Refining a nanobody against 4a-hydroxytetrahydrobiopterin dehydratase

The target is 4a-hydroxytetrahydrobiopterin dehydratase from Chloroflexota: MEELANQKCVACDRGAPKADDGLIHQFLQTSDDWDLVKEDDIPKLMRIYKFNNFKSALEFSNLIGDMAEEEGHHPLIITEWGKVTIKWWTHKIKNLHLNDLIAAAKTENLYINVSQ

The starting nanobody, numbered sequentially along its chain, is: QVQLVESGGGVVQPGRSLRLSCAASGSIDKVLFMGWYRQAPGKQRELVASINIEDGSINYADSVKGRFTISRDNSKNTMYLQMNSLKPEDTAVYYCYALMERRISPSVEIFYLYWGQGTQVTVSS

Folding the sequences together gives this model.
Amino acid sequence: MEELANQKCVACDRGAPKADDGLIHQFLQTSDDWDLVKEDDIPKLMRIYKFNNFKSALEFSNLIGDMAEEEGHHPLIITEWGKVTIKWWTHKIKNLHLNDLIAAAKTENLYINVSQ
Amino acid sequence: QVQLVESGGGVVQPGRSLRLSCAASGSIDKVLFMGWYRQAPGKQRELVASINIEDGSINYADSVKGRFTISRDNSKNTMYLQMNSLKPEDTAVYYCYALMERRISPSVEIFYLYWGQGTQVTVSS
Repeated sequence: MEELANQKCVACDRGAPKADDGLIHQFLQTSDDWDLVKEDDIPKLMRIYKFNNFKSALEFSNLIGDMAEEEGHHPLIITEWGKVTIKWWTHKIKNLHLNDLIAAAKTENLYINVSQ
Repeated sequence: QVQLVESGGGVVQPGRSLRLSCAASGSIDKVLFMGWYRQAPGKQRELVASINIEDGSINYADSVKGRFTISRDNSKNTMYLQMNSLKPEDTAVYYCYALMERRISPSVEIFYLYWGQGTQVTVSS
């Protein structure tokens, strides 16, 4: 988790390799709150974050948005009253890329920092 | 409910071999990967070896390549880890794991990791 969060996302083209399966499984092993899902045959890393109101949820969503802009890699963010759902995957390859693991780890660190 | 049962752990001298077994039972979910993690005292669990059940491809951690061999029985959900040329740094609790797929709608699947209880491997003189 920490080692991934210290890395930078890289440019990804349509020929980029999918994320290593061992690294995906290691990420899931160290992060009980993240799920691996497949939607319409596209693997995605997903987590649901809970908050006390809409304002806090929106503020967290904006923090994720700022990080996504800095990294050049972008998630699906669903913001609801008291809840933010985050999904990371790489659209160009319709799969998980190392960037998605990096971004998920950075998302987790943002949450830890605002919940302290 | 899935059960993973490990066997074969023990105490051996450096340079010796052990063979671990892991049997999976009870699940109606599709098994996608099976493999082994290990955890030394005070360290995080780390991947040792895994098999992709669909295509048979195998992945090893660099620290065990050439010494450990993962395999499975074609007719069973049973998996083995042959550990040759054991070193003191291989001392750890070894956990069998399985990645399962569950279909929750026509277009959505969720993946789950399941763990065995662990078996101790100790390499010492």

All structures and binding effects here are computed, and only experiments could confirm them.

Round 1 applies N52I+E109D+F111Q to the starting design, our first template, and predicted affinity falls sharply. In the template, CDR3 residues E109 and F111 pair their backbones with target K38 and L36, and the F111 ring lies against target L36, V37 and K38. The variant cannot be placed reliably on the target. Losing the ring is a plausible cause, but the other changes may contribute.

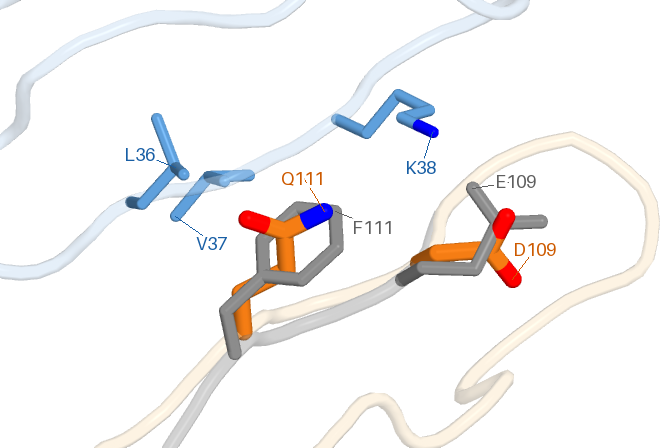
F111Q and E109D beside target L36, V37 and K38, with old side chains in gray, new ones in orange and target residues in blue. These views use one predicted model apiece and draw its polar contacts as dashes; the text counts only contacts that most of the models share.

In round 2, S107G+E109Y+I110K is predicted to make the nanobody a more potent binder than the template. Binder I110 only grazes the target, whereas K110 forms a salt bridge with target D35. Y109 keeps the contacts with target K38 and removes a negative charge near target D41, while G107 preserves the backbone bond to target D40. Binder E101 gains a salt bridge to target K38, though binder Y37 loses its bond to target Q26. Better charge matching probably helps, and this variant becomes the template.

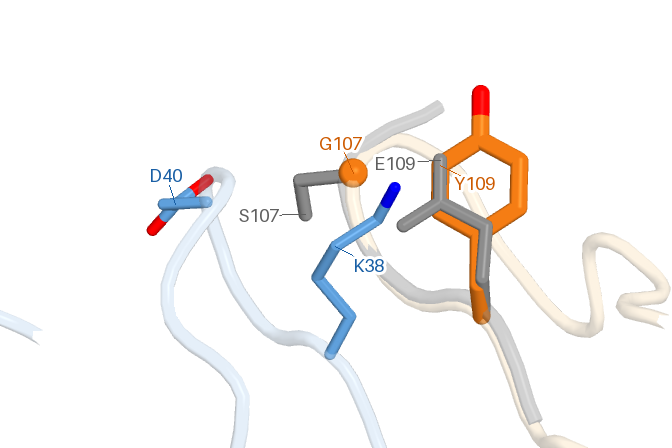
E109Y and S107G with target K38 and D40.

Under I53L+R102V+L113M, in round 3, the modelled interface becomes stronger. Binder positions 53 and 102 make no lasting contact before or after, and M113 rests on target L28 and Q29 as leucine does. Framework Y37 and R45 gain hydrogen bonds to target Q26, but contacts at the changed sites do not explain the improvement. All three changes carry forward.

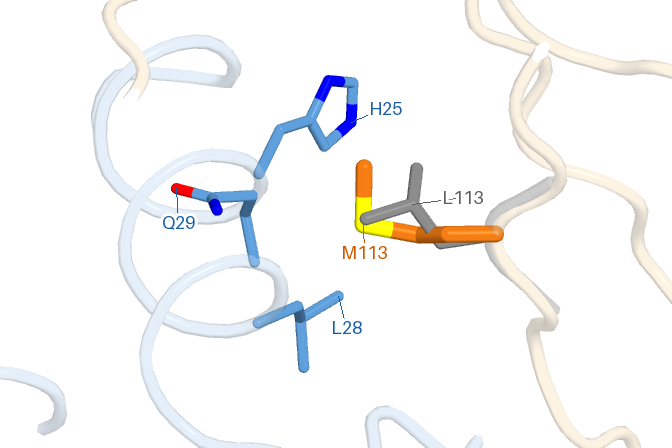
L113M with target H25, L28 and Q29.

Round 4 tries F33L+Y109P+K110A+F111I, and computed affinity drops steeply. No dependable bound structure emerges. Alanine cannot keep the salt bridge to target D35, and proline lacks the amide hydrogen that may be needed to pair with target K38. The rings at binder positions 33 and 111 also disappear, so several causes are possible. The template stays.

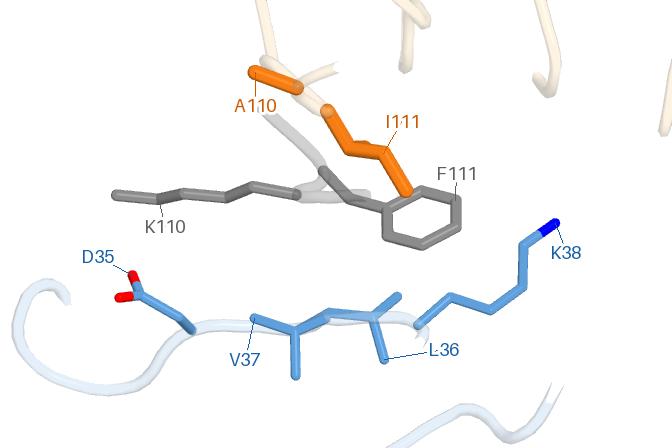
F111I and K110A, laid onto the template's pose, with target D35, L36, V37 and K38.

In round 5, F33T+E101G+Y109T is expected to leave the binder less potent than the template. T33 gives up phenylalanine's packing on target D21 and H25, and binder Y97 loses its hydrogen bond to that histidine. G101 loses the salt bridge to target K38, while T109 retains the backbone bond to that lysine without packing against it. Backbone pairing seems to need side-chain support, and the changes are dropped.

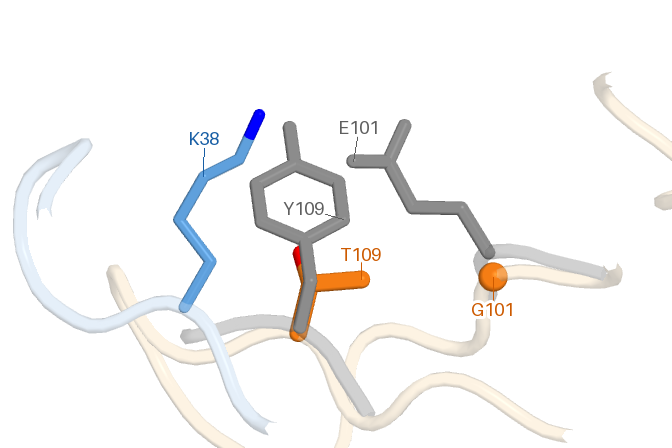
Y109T and E101G with target K38.

Under round 6's N59S+V108Y+F111Y+Y112P, the interface is predicted to strengthen. Binder V108 touches target E39, and the larger Y108 reaches target V37 as well. Y111 keeps phenylalanine's contacts and adds a hydrogen bond to target K38. Binder position 59 stays peripheral and 112 stays out of steady contact, while framework Y37 gains a bond to the backbone of target H25. The tyrosines are plausible contributors, though neither is tested alone. This variant is the new template.

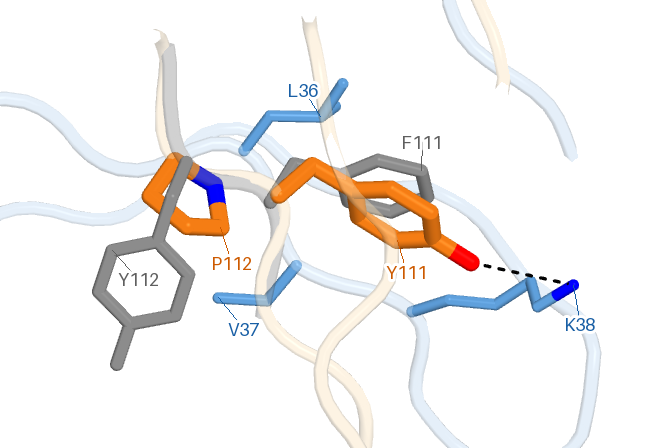
F111Y and Y112P with target L36, V37 and K38.

Round 7 brings F33K+S59N+Y109G, and predicted affinity decreases greatly. The variant has no trustworthy placement, so only the old contacts offer clues. A charged chain replaces the ring lying on target D21 and H25, and glycine removes the side chain against target K38, perhaps also loosening the paired backbone. The template is unchanged.

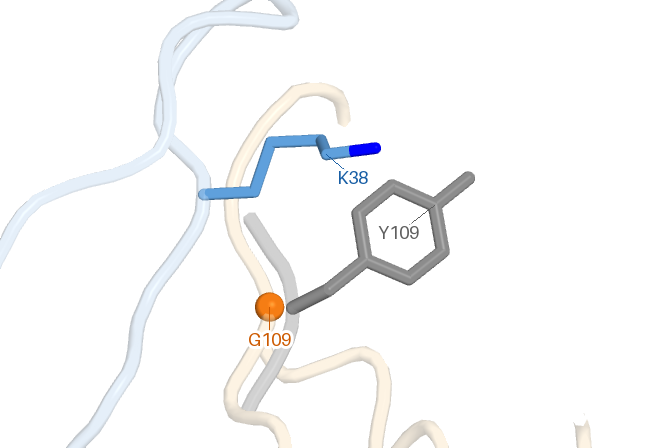
Y109G with target K38.

In round 8, F33S+S59N+K110W is predicted to render the binder far less potent. W110 touches and hydrogen-bonds to target D35, but a neutral ring cannot reproduce lysine's salt bridge. S33 loses contact with target D21 and H25, and framework Y37 loses its bonds to target H25 and Q26. The cost probably comes from both the target's strand and its helix, and nothing carries forward.

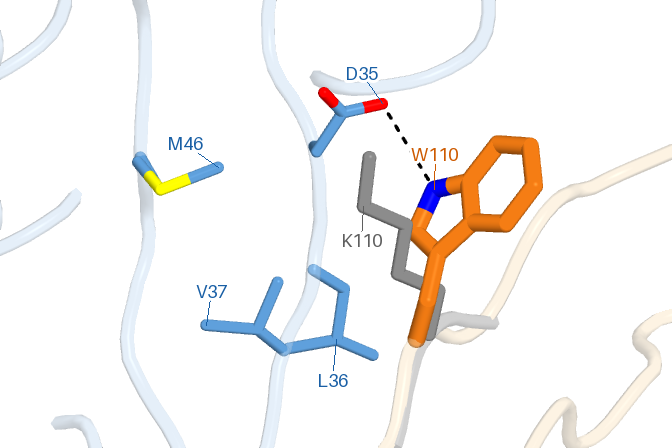
K110W with target D35, L36, V37 and M46.

Under N52S+Y97H+Y109V, in round 9, the computed interface becomes much weaker. H97 rests against target H25 without tyrosine's hydrogen bond. V109 keeps only the backbone bond to target K38, and binder E101 loses its salt bridge there. Binder position 52 merely brushes target D21 either way, so the lost tyrosines are the likelier causes. The template holds.

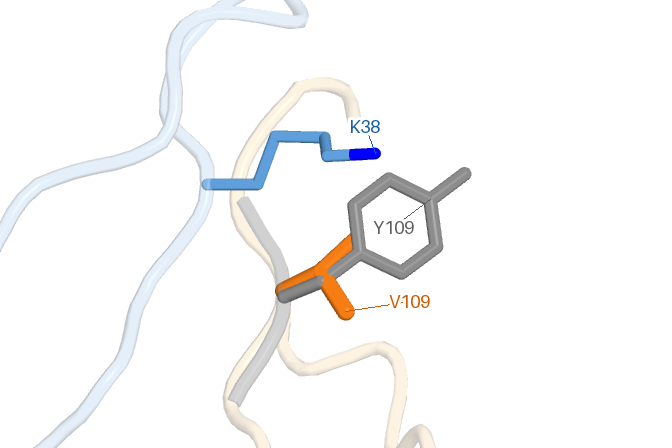
Y109V with target K38.

Round 10 tests F33P+L99A+Y108R, and modelled affinity falls a long way. R108 gains a salt bridge to target E39, but leaves target V37 and sits near the like charge of target K87. Neither P33 nor A99 stays in touch with the helix around target H25, and several framework bonds to it vanish. A new salt bridge apparently cannot offset these losses, and the variant is set aside.

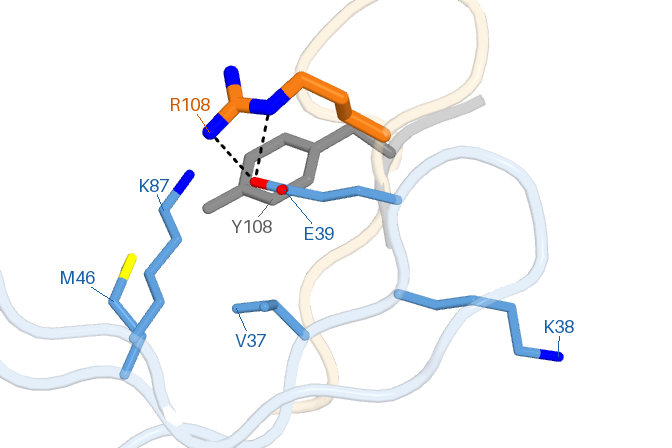
Y108R with target V37, E39 and K87.

In round 11, S59G+G107K+Y111H is expected to make the binder less potent. K107 keeps the backbone bond to target D40 and adds packing there. H111 gains a hydrogen bond to the backbone of target L36, but loses tyrosine's packing on target V37 and its bond to target K38. G59 gives up only a glancing contact. The smaller ring may cover the strand less well, and the template is retained.

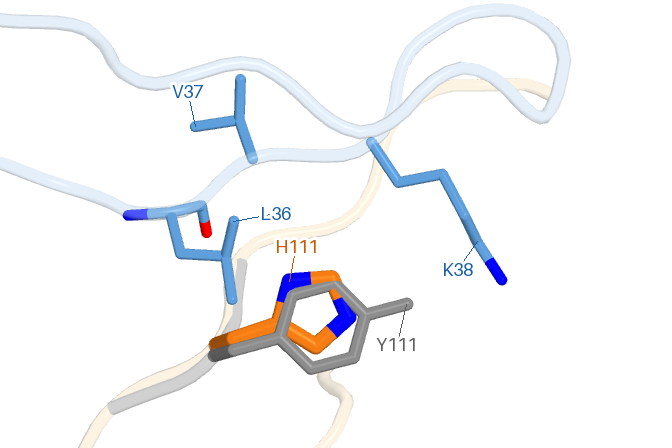
Y111H with target L36, V37 and K38.

Under round 12's F33Y+Y97P+Y109F+K110Y, the predicted interface weakens markedly. Y33 and P97 both lose hold of target H25, and framework Y37 loses its bonds to the same helix. F109 keeps just the backbone bond to target K38, and Y110 trades the salt bridge with target D35 for a hydrogen bond and packing. Proline may also distort the base of CDR3. These changes are discarded.

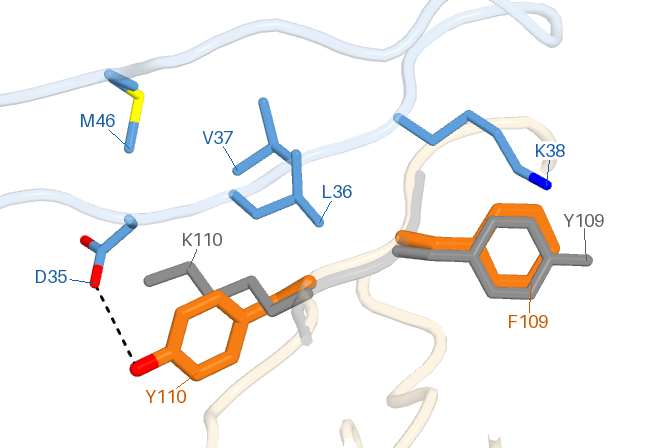
K110Y and Y109F with target D35, V37 and K38.

Round 13 introduces F33Y+Y108D+Y109L+M113L, and computed affinity is far lower. Here Y33 keeps its packing and adds a hydrogen bond to target D21, and both leucines preserve their predecessors' contacts. D108, however, loses the packing on target V37 and E39 and puts a negative charge near target E39 and D40. That mismatch, along with lost helix contacts from framework Y37 and L47, may explain the result. The template stays.

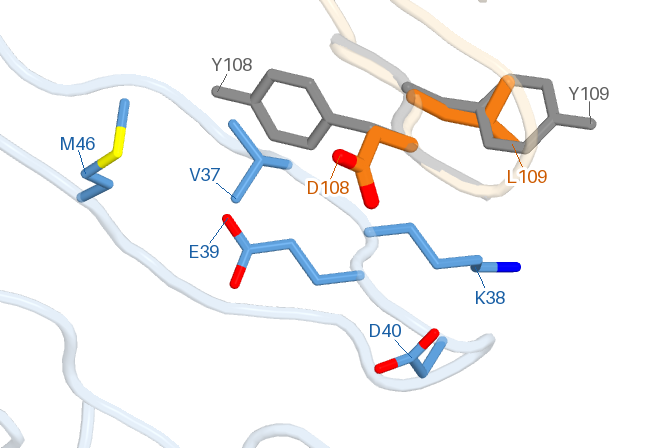
Y108D and Y109L with target V37, K38, E39 and D40.

In round 14, E101D+Y108L+K110T is predicted to leave the binder much less potent. D101 has glutamate's charge but loses the salt bridge to target K38, suggesting that reach matters too. T110 loses the salt bridge to target D35, and L108 touches target E39 without reaching target V37. None of the changes is kept.

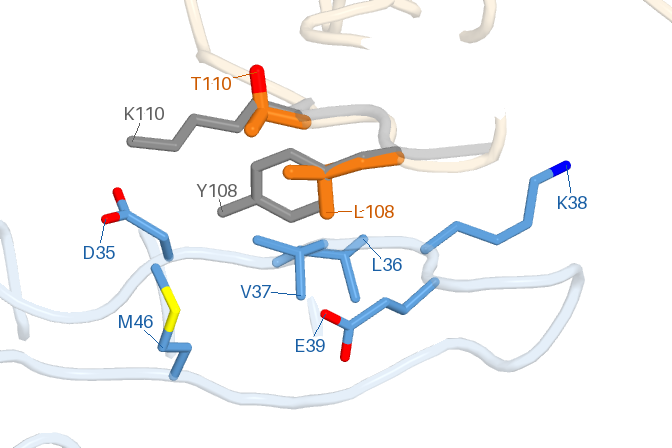
Y108L and K110T with target D35, V37 and E39.

Under V31I+F33Y+Y108T, in round 15, the modelled interface becomes weaker. Binder position 31 makes no steady contact either way. Y33 stays on target H25 and exchanges packing on target D21 for a hydrogen bond. T108 only skims the strand that tyrosine covers, and binder E101 loses its salt bridge to target K38. These strand losses may outweigh the new bond, and the template remains.

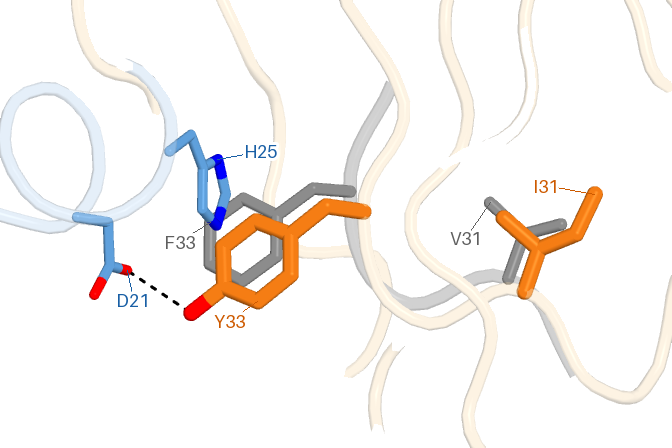
F33Y and V31I with target D21 and H25.

The best design overall is the template from round 6, carrying I53L+N59S+R102V+S107G+V108Y+E109Y+I110K+F111Y+Y112P+L113M. It is predicted to bind far better than the start, with moderate confidence in the modelled interface.

Its sequence is: QVQLVESGGGVVQPGRSLRLSCAASGSIDKVLFMGWYRQAPGKQRELVASINLEDGSISYADSVKGRFTISRDNSKNTMYLQMNSLKPEDTAVYYCYALMEVRISPGYYKYPMYWGQGTQVTVSS

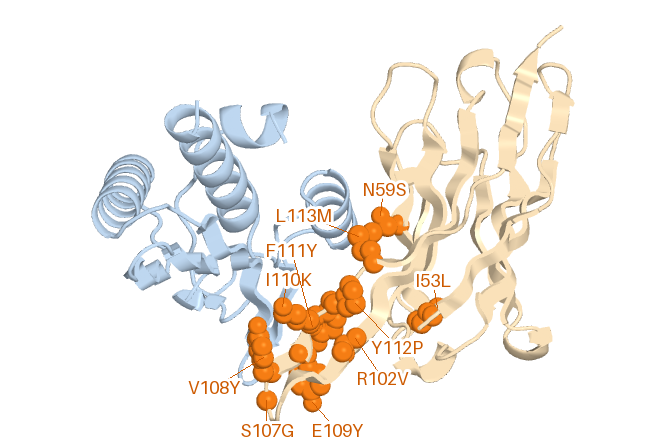
The final complex, with the target in pale blue, the binder in pale orange and side chains that differ from the start as orange spheres.

Against this target, the predictions favor a CDR3 that pairs its backbone at 107, 109 and 111 with target D40, K38 and L36. They favor tyrosines at binder 108, 109 and 111 to cover that strand, and long, complementary charges: lysine at 110 for target D35 and glutamate at 101 for target K38. On the target's helix, they favor binder F33 and Y97 at H25, with binder M113 against target L28 and support from framework Y37, R45, L47 and W115.

The predictions argue against acidic residues at binder 108 or 109, proline or glycine at 109, smaller side chains at 108 or 111, and giving up the salt bridges. Every variant that replaces binder F33 or Y97 also fares worse. Because the changes always come in groups, each preference is an inference from combined effects.